Researcher: The target is an acyl carrier protein from the Bacteroidota/Chlorobiota group: MEDKFIDALKEALEMEDQEINFDDNFRDYDTWDSLSRLSLIAVLDSEFDVQIEDAKFAKLITVRDLYNAVVPTE

The starting binder is a nanobody, numbered sequentially rather than by an antibody scheme: QVQLVESGGGLVQAGGSLRLSCTASGRTSNIERMAWFRQAPGKEREFLATVFWRRGRAYYMDSVKGRFTISRDKGKNTVYLQMDSLKPEDTAVYYCTARVGRGPGGLYWGQGTQVTVSS

What is the site like?

Modeller: It is a helical, nonpolar patch of target Leu35, Leu38, Ala42 and Val43, bordered by acidic residues including Glu11, Glu14, Asp33 and Glu47. The binder meets it with its CDR loops and framework. All structures and binding effects here are computed predictions, not measurements.

Researcher: With the starting design as the baseline, what does Glu32Trp+Tyr59Gln+Pro104Ser do?

Modeller: Computed binding goes down, and the variant has no reliable placement on the target. In the baseline, binder Tyr59 in CDR2 hydrogen-bonds to target Glu11 and Glu47 and lies against Ala42, Val43 and Ser46. Losing that ring may matter, but Glu32's contact with target Glu14 and Pro104's slight brush with Asp30 are also at stake.

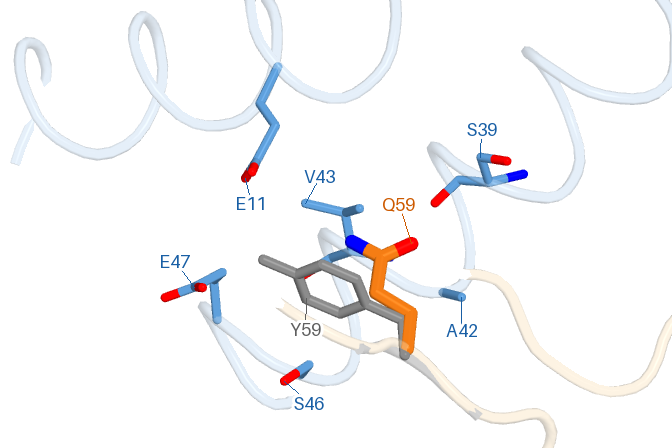
Tyr59Gln overlaid on the earlier pose near target Glu11, Val43 and Glu47, with the old side chain gray, the new one orange and target residues blue. Each close-up shows one of several predicted models, with close polar atoms joined by dashes; the description keeps to bonds found in a majority of the models.

Researcher: And Arg57Gly+Tyr59Leu+Gly101Glu?

Modeller: It is predicted to bind worse, with no dependable pose. Glycine cannot make binder Arg57's salt bridges to target Glu11 and Glu47, and leucine lacks Tyr59's hydroxyl. Gly101 has no stable contact to lose, though the individual effects cannot be separated.

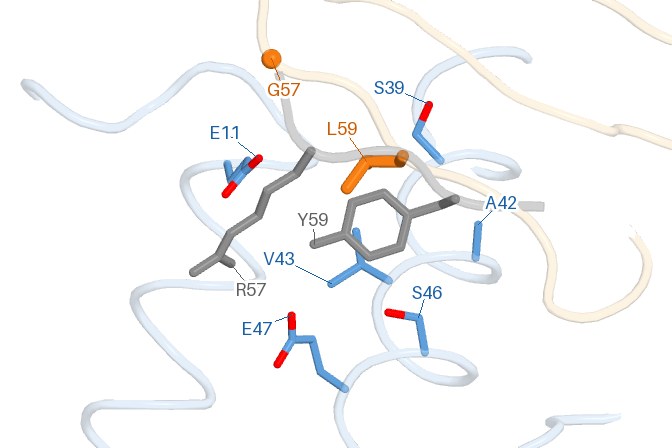
Tyr59Leu and Arg57Gly beside target Glu11, Val43 and Glu47.

Researcher: What about Arg33Pro+Arg57Glu+Gly106Glu?

Modeller: Predicted affinity is about unchanged. In CDR1, proline gives up Arg33's salt bridge to target Glu14 and its hydrogen bonds to Ser36 and the Ala12 backbone. Binder Glu57 faces the like charge of target Glu11, and position 106 stays out of contact. Binder Met34 and Phe52 gain contacts with target Leu35 and Ser39, respectively, which may compensate, or those arginines may contribute less than their contacts suggest. The baseline stays.

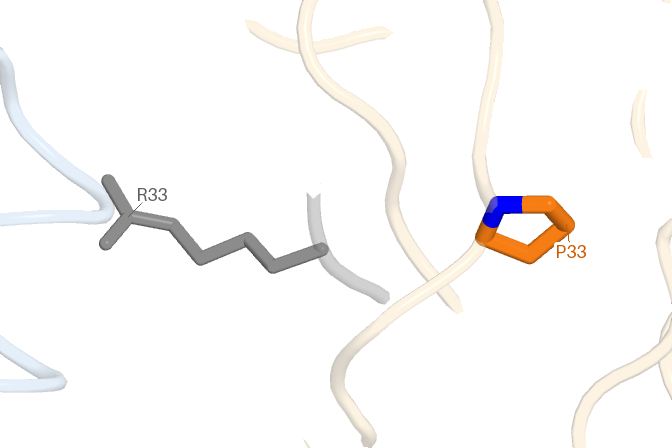
Arg33Pro, with the old binder laid onto the new pose and no target residue near enough to draw.

Researcher: How does Glu32Asp+Phe52Tyr+Arg99Tyr fare?

Modeller: Predicted binding is weaker, and the pose is uncertain. Tyrosine cannot reproduce the salt bridges from CDR3's Arg99 to target Glu14 and Asp33. The variant also shortens the acid beside Glu14 and adds a hydroxyl to binder Phe52, which rests on target Glu11, Ala12 and Val43. Any of these could be responsible.

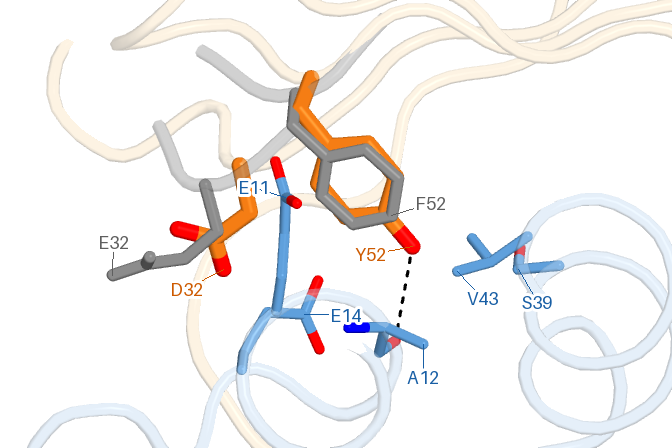
Phe52Tyr and Glu32Asp near target Glu11, Ala12, Glu14 and Val43.

Researcher: What happens with Arg33Gln alone?

Modeller: Computed binding goes up sharply, making this the new baseline. Binder Gln33 keeps the contact with target Leu35 and hydrogen-bonds to Ser39, while arginine's links to Ala12, Glu14 and Ser36 disappear. A shorter, neutral side chain may fit better beside the leucine, although the contacts alone do not explain so large a gain.

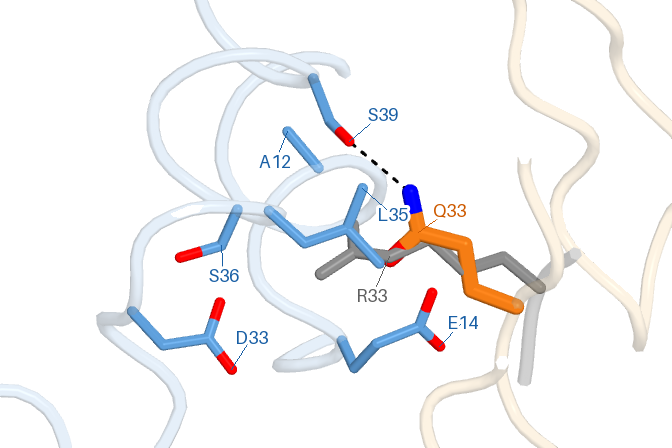
Arg33Gln among target Glu14, Leu35, Ser36 and Ser39.

Researcher: From there, what does Glu32Arg+Phe52Tyr+Arg99Asn do?

Modeller: Predicted affinity increases, and all three substitutions are carried forward. Binder Glu32 sits against the like-charged target Glu14, whereas Arg32 forms a salt bridge with it and hydrogen-bonds to Ser36 and the Thr31 backbone. Tyr52 adds a hydrogen bond to the target's Ala12 backbone. Asn99 replaces arginine's salt bridge to target Asp33 with a hydrogen bond and touches Leu35. Binder Arg102 also gains a salt bridge to target Asp30. Turning repulsion into attraction plausibly helps, but this variant cannot apportion the credit.

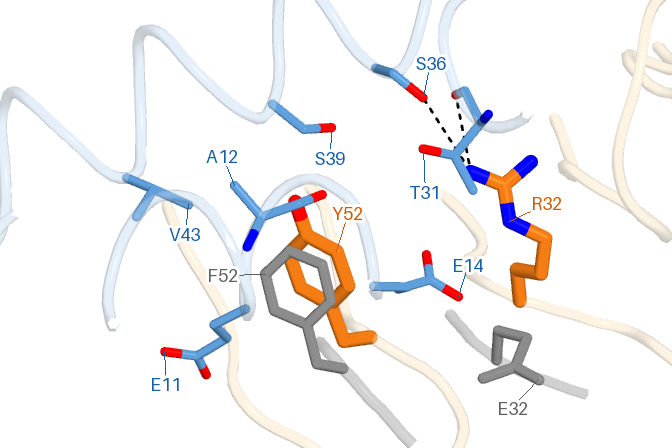
Phe52Tyr and Glu32Arg with target Ala12, Glu14, Thr31 and Ser36.

Researcher: And Arg57His+Gly101Asp+Pro104Ala?

Modeller: This is predicted to improve binding, so it becomes the baseline. Binder His57 lies against target Glu11 and hydrogen-bonds to it, replacing arginine's salt bridges to Glu11 and Glu47. Positions 101 and 104 make no lasting contact before or after, though they could alter CDR3's shape. Binder Arg32 gains a salt bridge to target Asp33, and Tyr59 settles against Glu11, so the benefit may be indirect.

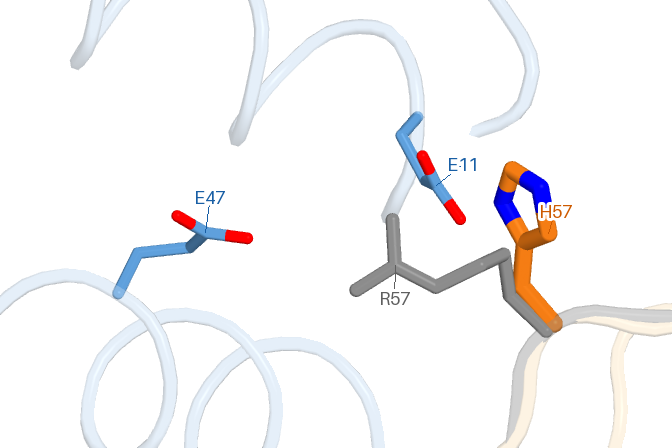
Arg57His beside target Glu11 and Glu47.

Researcher: What about Gln33Leu+Thr50Lys+Arg102Phe?

Modeller: Predicted binding is much weaker, and no trustworthy pose emerges. Leucine cannot make binder Gln33's hydrogen bond to target Ser39, and lysine puts a long, charged chain where Thr50 touches that serine. Phenylalanine cannot supply Arg102's salt bridge to target Asp30. Each is a plausible cost.

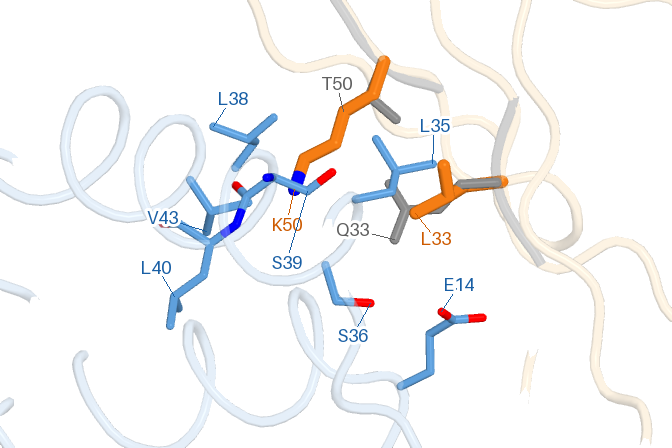
Gln33Leu and Thr50Lys overlaid on the earlier pose near target Leu35, Ser39 and Val43.

Researcher: How does Arg32Met compare with the baseline?

Modeller: Computed binding goes down steeply. Methionine still touches target Glu14, but the salt bridges to Glu14 and Asp33 and the hydrogen bonds to Thr31 and Ser36 are gone. Binder Arg102 also loses target Asp30. A long side chain without arginine's charged tip appears insufficient.

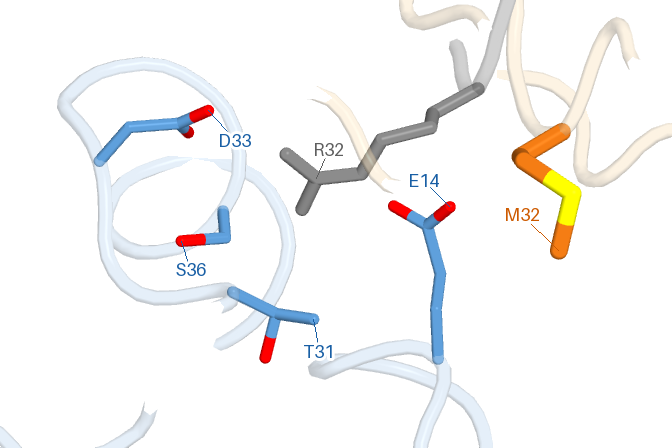
Arg32Met near target Glu14, Thr31, Asp33 and Ser36.

Researcher: And Arg32Ser?

Modeller: It is predicted to bind far worse. Serine hydrogen-bonds to target Glu14 but makes none of arginine's other links, and binder Arg102 and Gly103 both let go of target Asp30. Together with methionine, this suggests that Arg32 ties the acidic residues together and helps hold CDR3 in place.

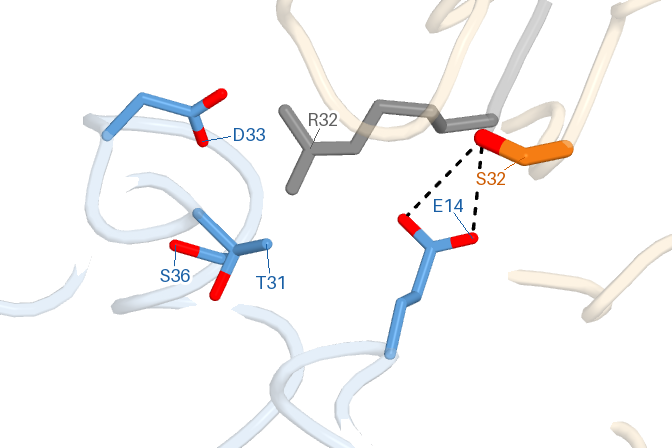
Arg32Ser with target Glu14, Thr31, Asp33 and Ser36.

Researcher: What does Tyr59Lys do?

Modeller: Predicted affinity decreases greatly, and the binder cannot be placed with confidence. Tyrosine hydrogen-bonds to target Glu11 while covering Ala42, Val43 and Ser46. Lysine offers a complementary charge but no broad, flat surface, so the ring probably matters. That fits the earlier variants containing glutamine or leucine here.

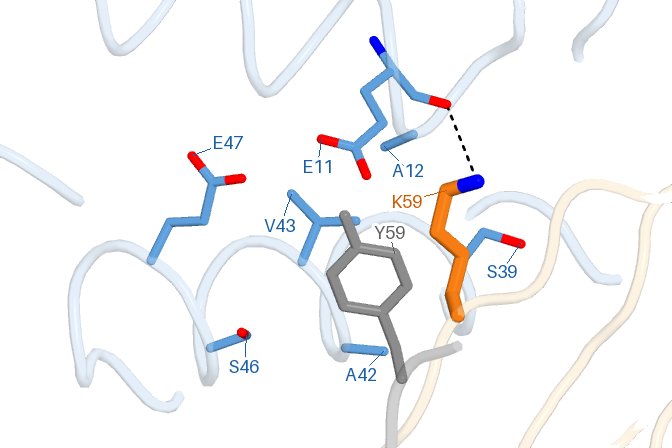
Tyr59Lys near target Glu11, Ala42, Val43 and Ser46.

Researcher: How about Arg32Thr+Arg102Asn+Gly103Lys?

Modeller: The combination is predicted to impair binding severely. Binder Thr32 holds only target Glu14, by a hydrogen bond. Asn102 loses arginine's links to Glu14, Asp30 and Thr31, and Lys103 loses glycine's backbone hydrogen bond with Asp30. Replacing Arg32 is already costly alone, so the CDR3 substitutions' share is unclear.

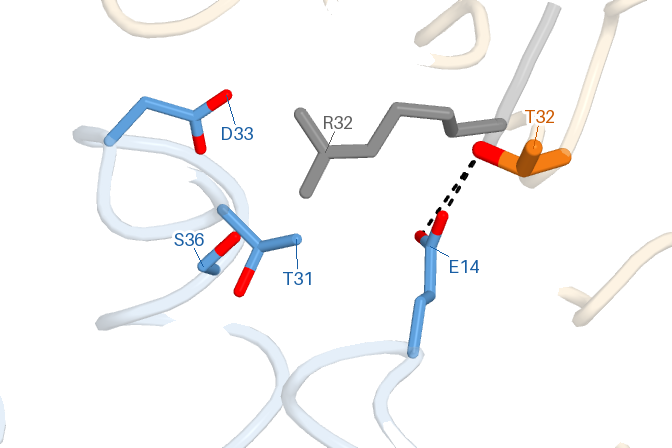
Arg32Thr beside target Glu14, Thr31, Asp33 and Ser36.

Researcher: What happens with Tyr52Trp?

Modeller: Computed binding goes down a long way. Tryptophan keeps tyrosine's contacts with target Ala12, Glu14 and Val43, and adds Ser39 and a hydrogen bond to the Glu11 backbone. Elsewhere, however, binder Arg32 loses target Ser36, Thr50 loses Ser39, and Asn99 loses Leu35. The larger ring may gain its contacts by displacing its neighbours.

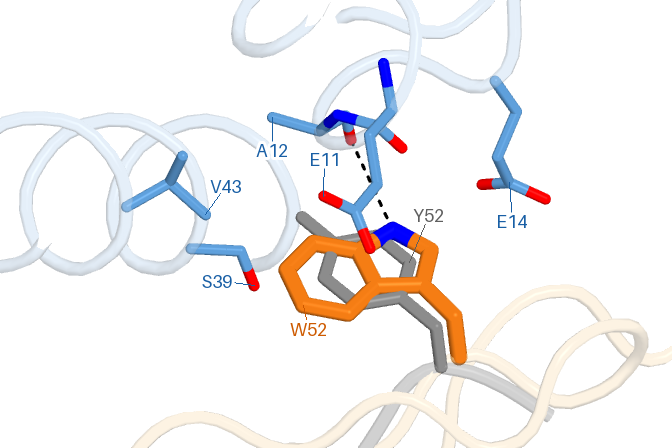
Tyr52Trp among target Glu11, Ala12, Glu14, Ser39 and Val43.

Researcher: And Arg32Tyr+Arg102Pro+Gly103Asp?

Modeller: Predicted binding is far weaker, without a credible pose. The variant removes the arginines that pair with target Glu14, Asp33 and Asp30, and puts an acid where binder Gly103 bonds to Asp30. Lost attraction, added repulsion and a proline-constrained loop could all contribute.

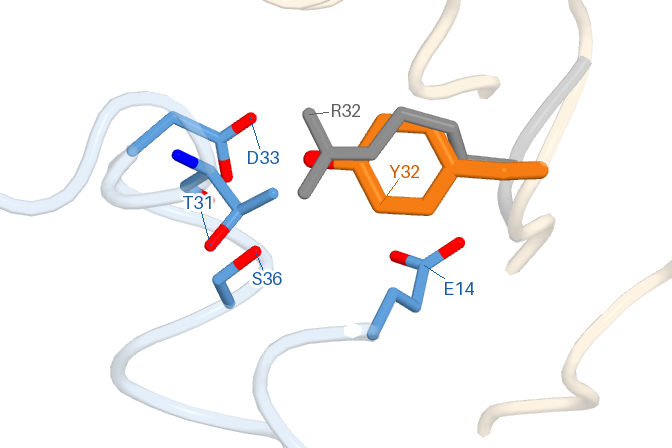
Arg32Tyr overlaid on the earlier pose near target Glu14, Thr31, Asp33 and Ser36.

Researcher: What does Asn99Tyr do?

Modeller: Predicted affinity decreases sharply. Like asparagine, tyrosine hydrogen-bonds to target Asp33 and touches Leu35, but binder Arg32 loses its bonds to target Thr31, Asp33 and Ser36. The ring seems to crowd that arginine out.

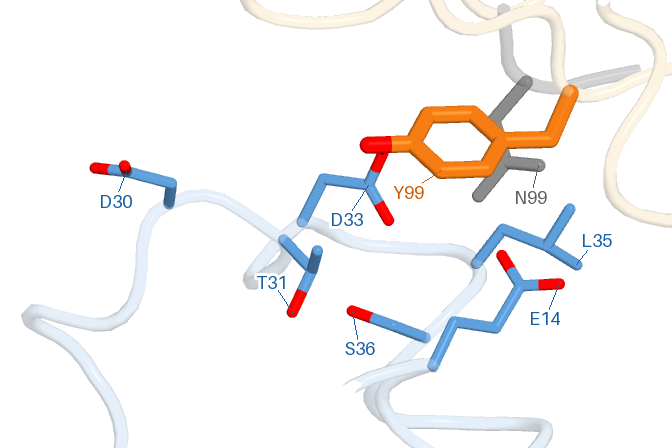
Asn99Tyr near target Thr31, Asp33, Leu35 and Ser36.

Researcher: How does Tyr52Arg+Arg55Ser+Arg102His fare?

Modeller: It is predicted to bind much worse, and its placement is unresolved. Arginine replaces the binder ring lying on target Ala12 and Val43, while histidine is poorly suited to Arg102's salt bridge with Asp30. Binder Arg55 only grazes target Glu16, so it seems the least likely cause, though none is isolated.

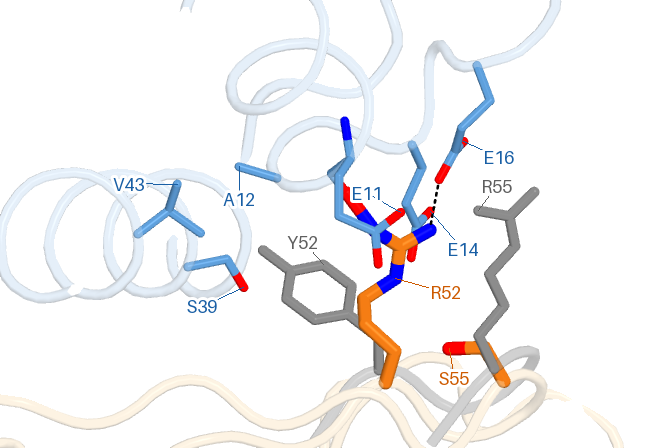
Tyr52Arg and Arg55Ser near target Ala12, Glu14, Glu16 and Val43.

Researcher: And Asn99His?

Modeller: Computed binding goes down, though less than with tyrosine. Histidine keeps asparagine's contacts with target Asp33 and Leu35 and adds a hydrogen bond to Glu14. Binder Arg32 gains a bond to the Glu14 backbone but loses Thr31 and Asp33. Again, a larger residue at 99 appears to disturb Arg32.

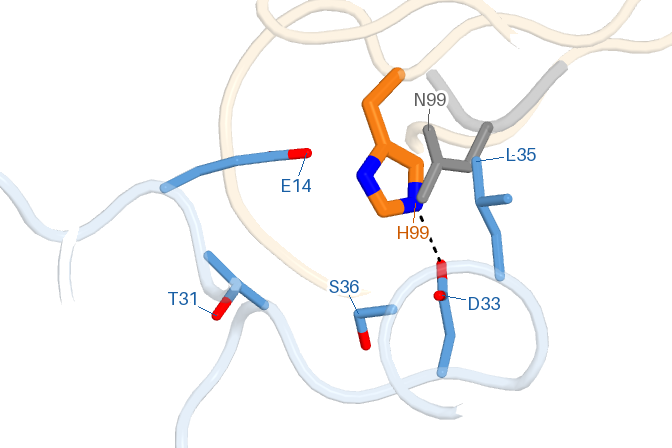
Asn99His with target Glu14, Thr31, Asp33 and Leu35.

Researcher: Which design comes out best overall?

Modeller: The baseline carrying Glu32Arg+Arg33Gln+Phe52Tyr+Arg57His+Arg99Asn+Gly101Asp+Pro104Ala. It has a confidently modelled interface and is predicted to bind far better than the starting design.

Its sequence is: QVQLVESGGGLVQAGGSLRLSCTASGRTSNIRQMAWFRQAPGKEREFLATVYWRRGHAYYMDSVKGRFTISRDKGKNTVYLQMDSLKPEDTAVYYCTANVDRGAGGLYWGQGTQVTVSS

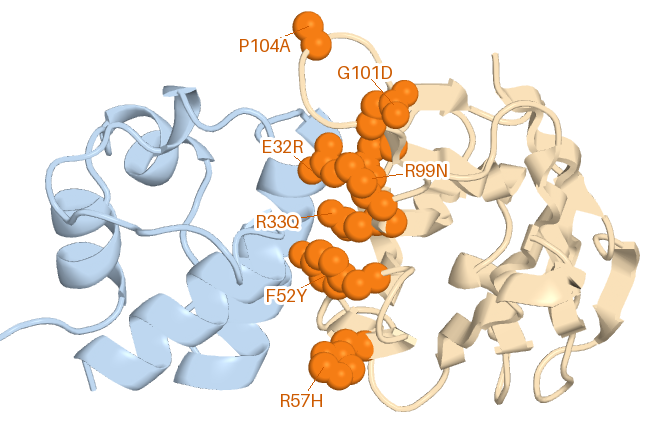
The whole final complex, with the target pale blue, the binder pale orange and side chains that differ from the start as orange spheres.

Researcher: So what does this target want from a binder?

Modeller: The predictions favor nonpolar cover for target Leu35 and Leu38, supplied here by binder Ala35, Phe37, Phe47 and Leu107, although those positions are never varied. Around it, they favor arginine at binder position 32 to span target Glu14 and Asp33, neutral glutamine at 33 to meet Leu35 and Ser39, and compact asparagine at 99 to bond with Asp33 while leaving Arg32 room. Tyrosines at 52 and 59 suit the surface around target Val43, pairing a flat ring with a hydrogen bond. Binder His57 beside target Glu11, and Arg102 and Gly103 beside Asp30, fit too, but their evidence comes only from combined substitutions.

The predictions argue against removing the charge at 32, enlarging 52 or 99 beyond those residues, or losing the ring at 59. Acidic as the target is, they favor positive charge only where it fits, and an extra contact can cost more than it brings when it disturbs a neighbour.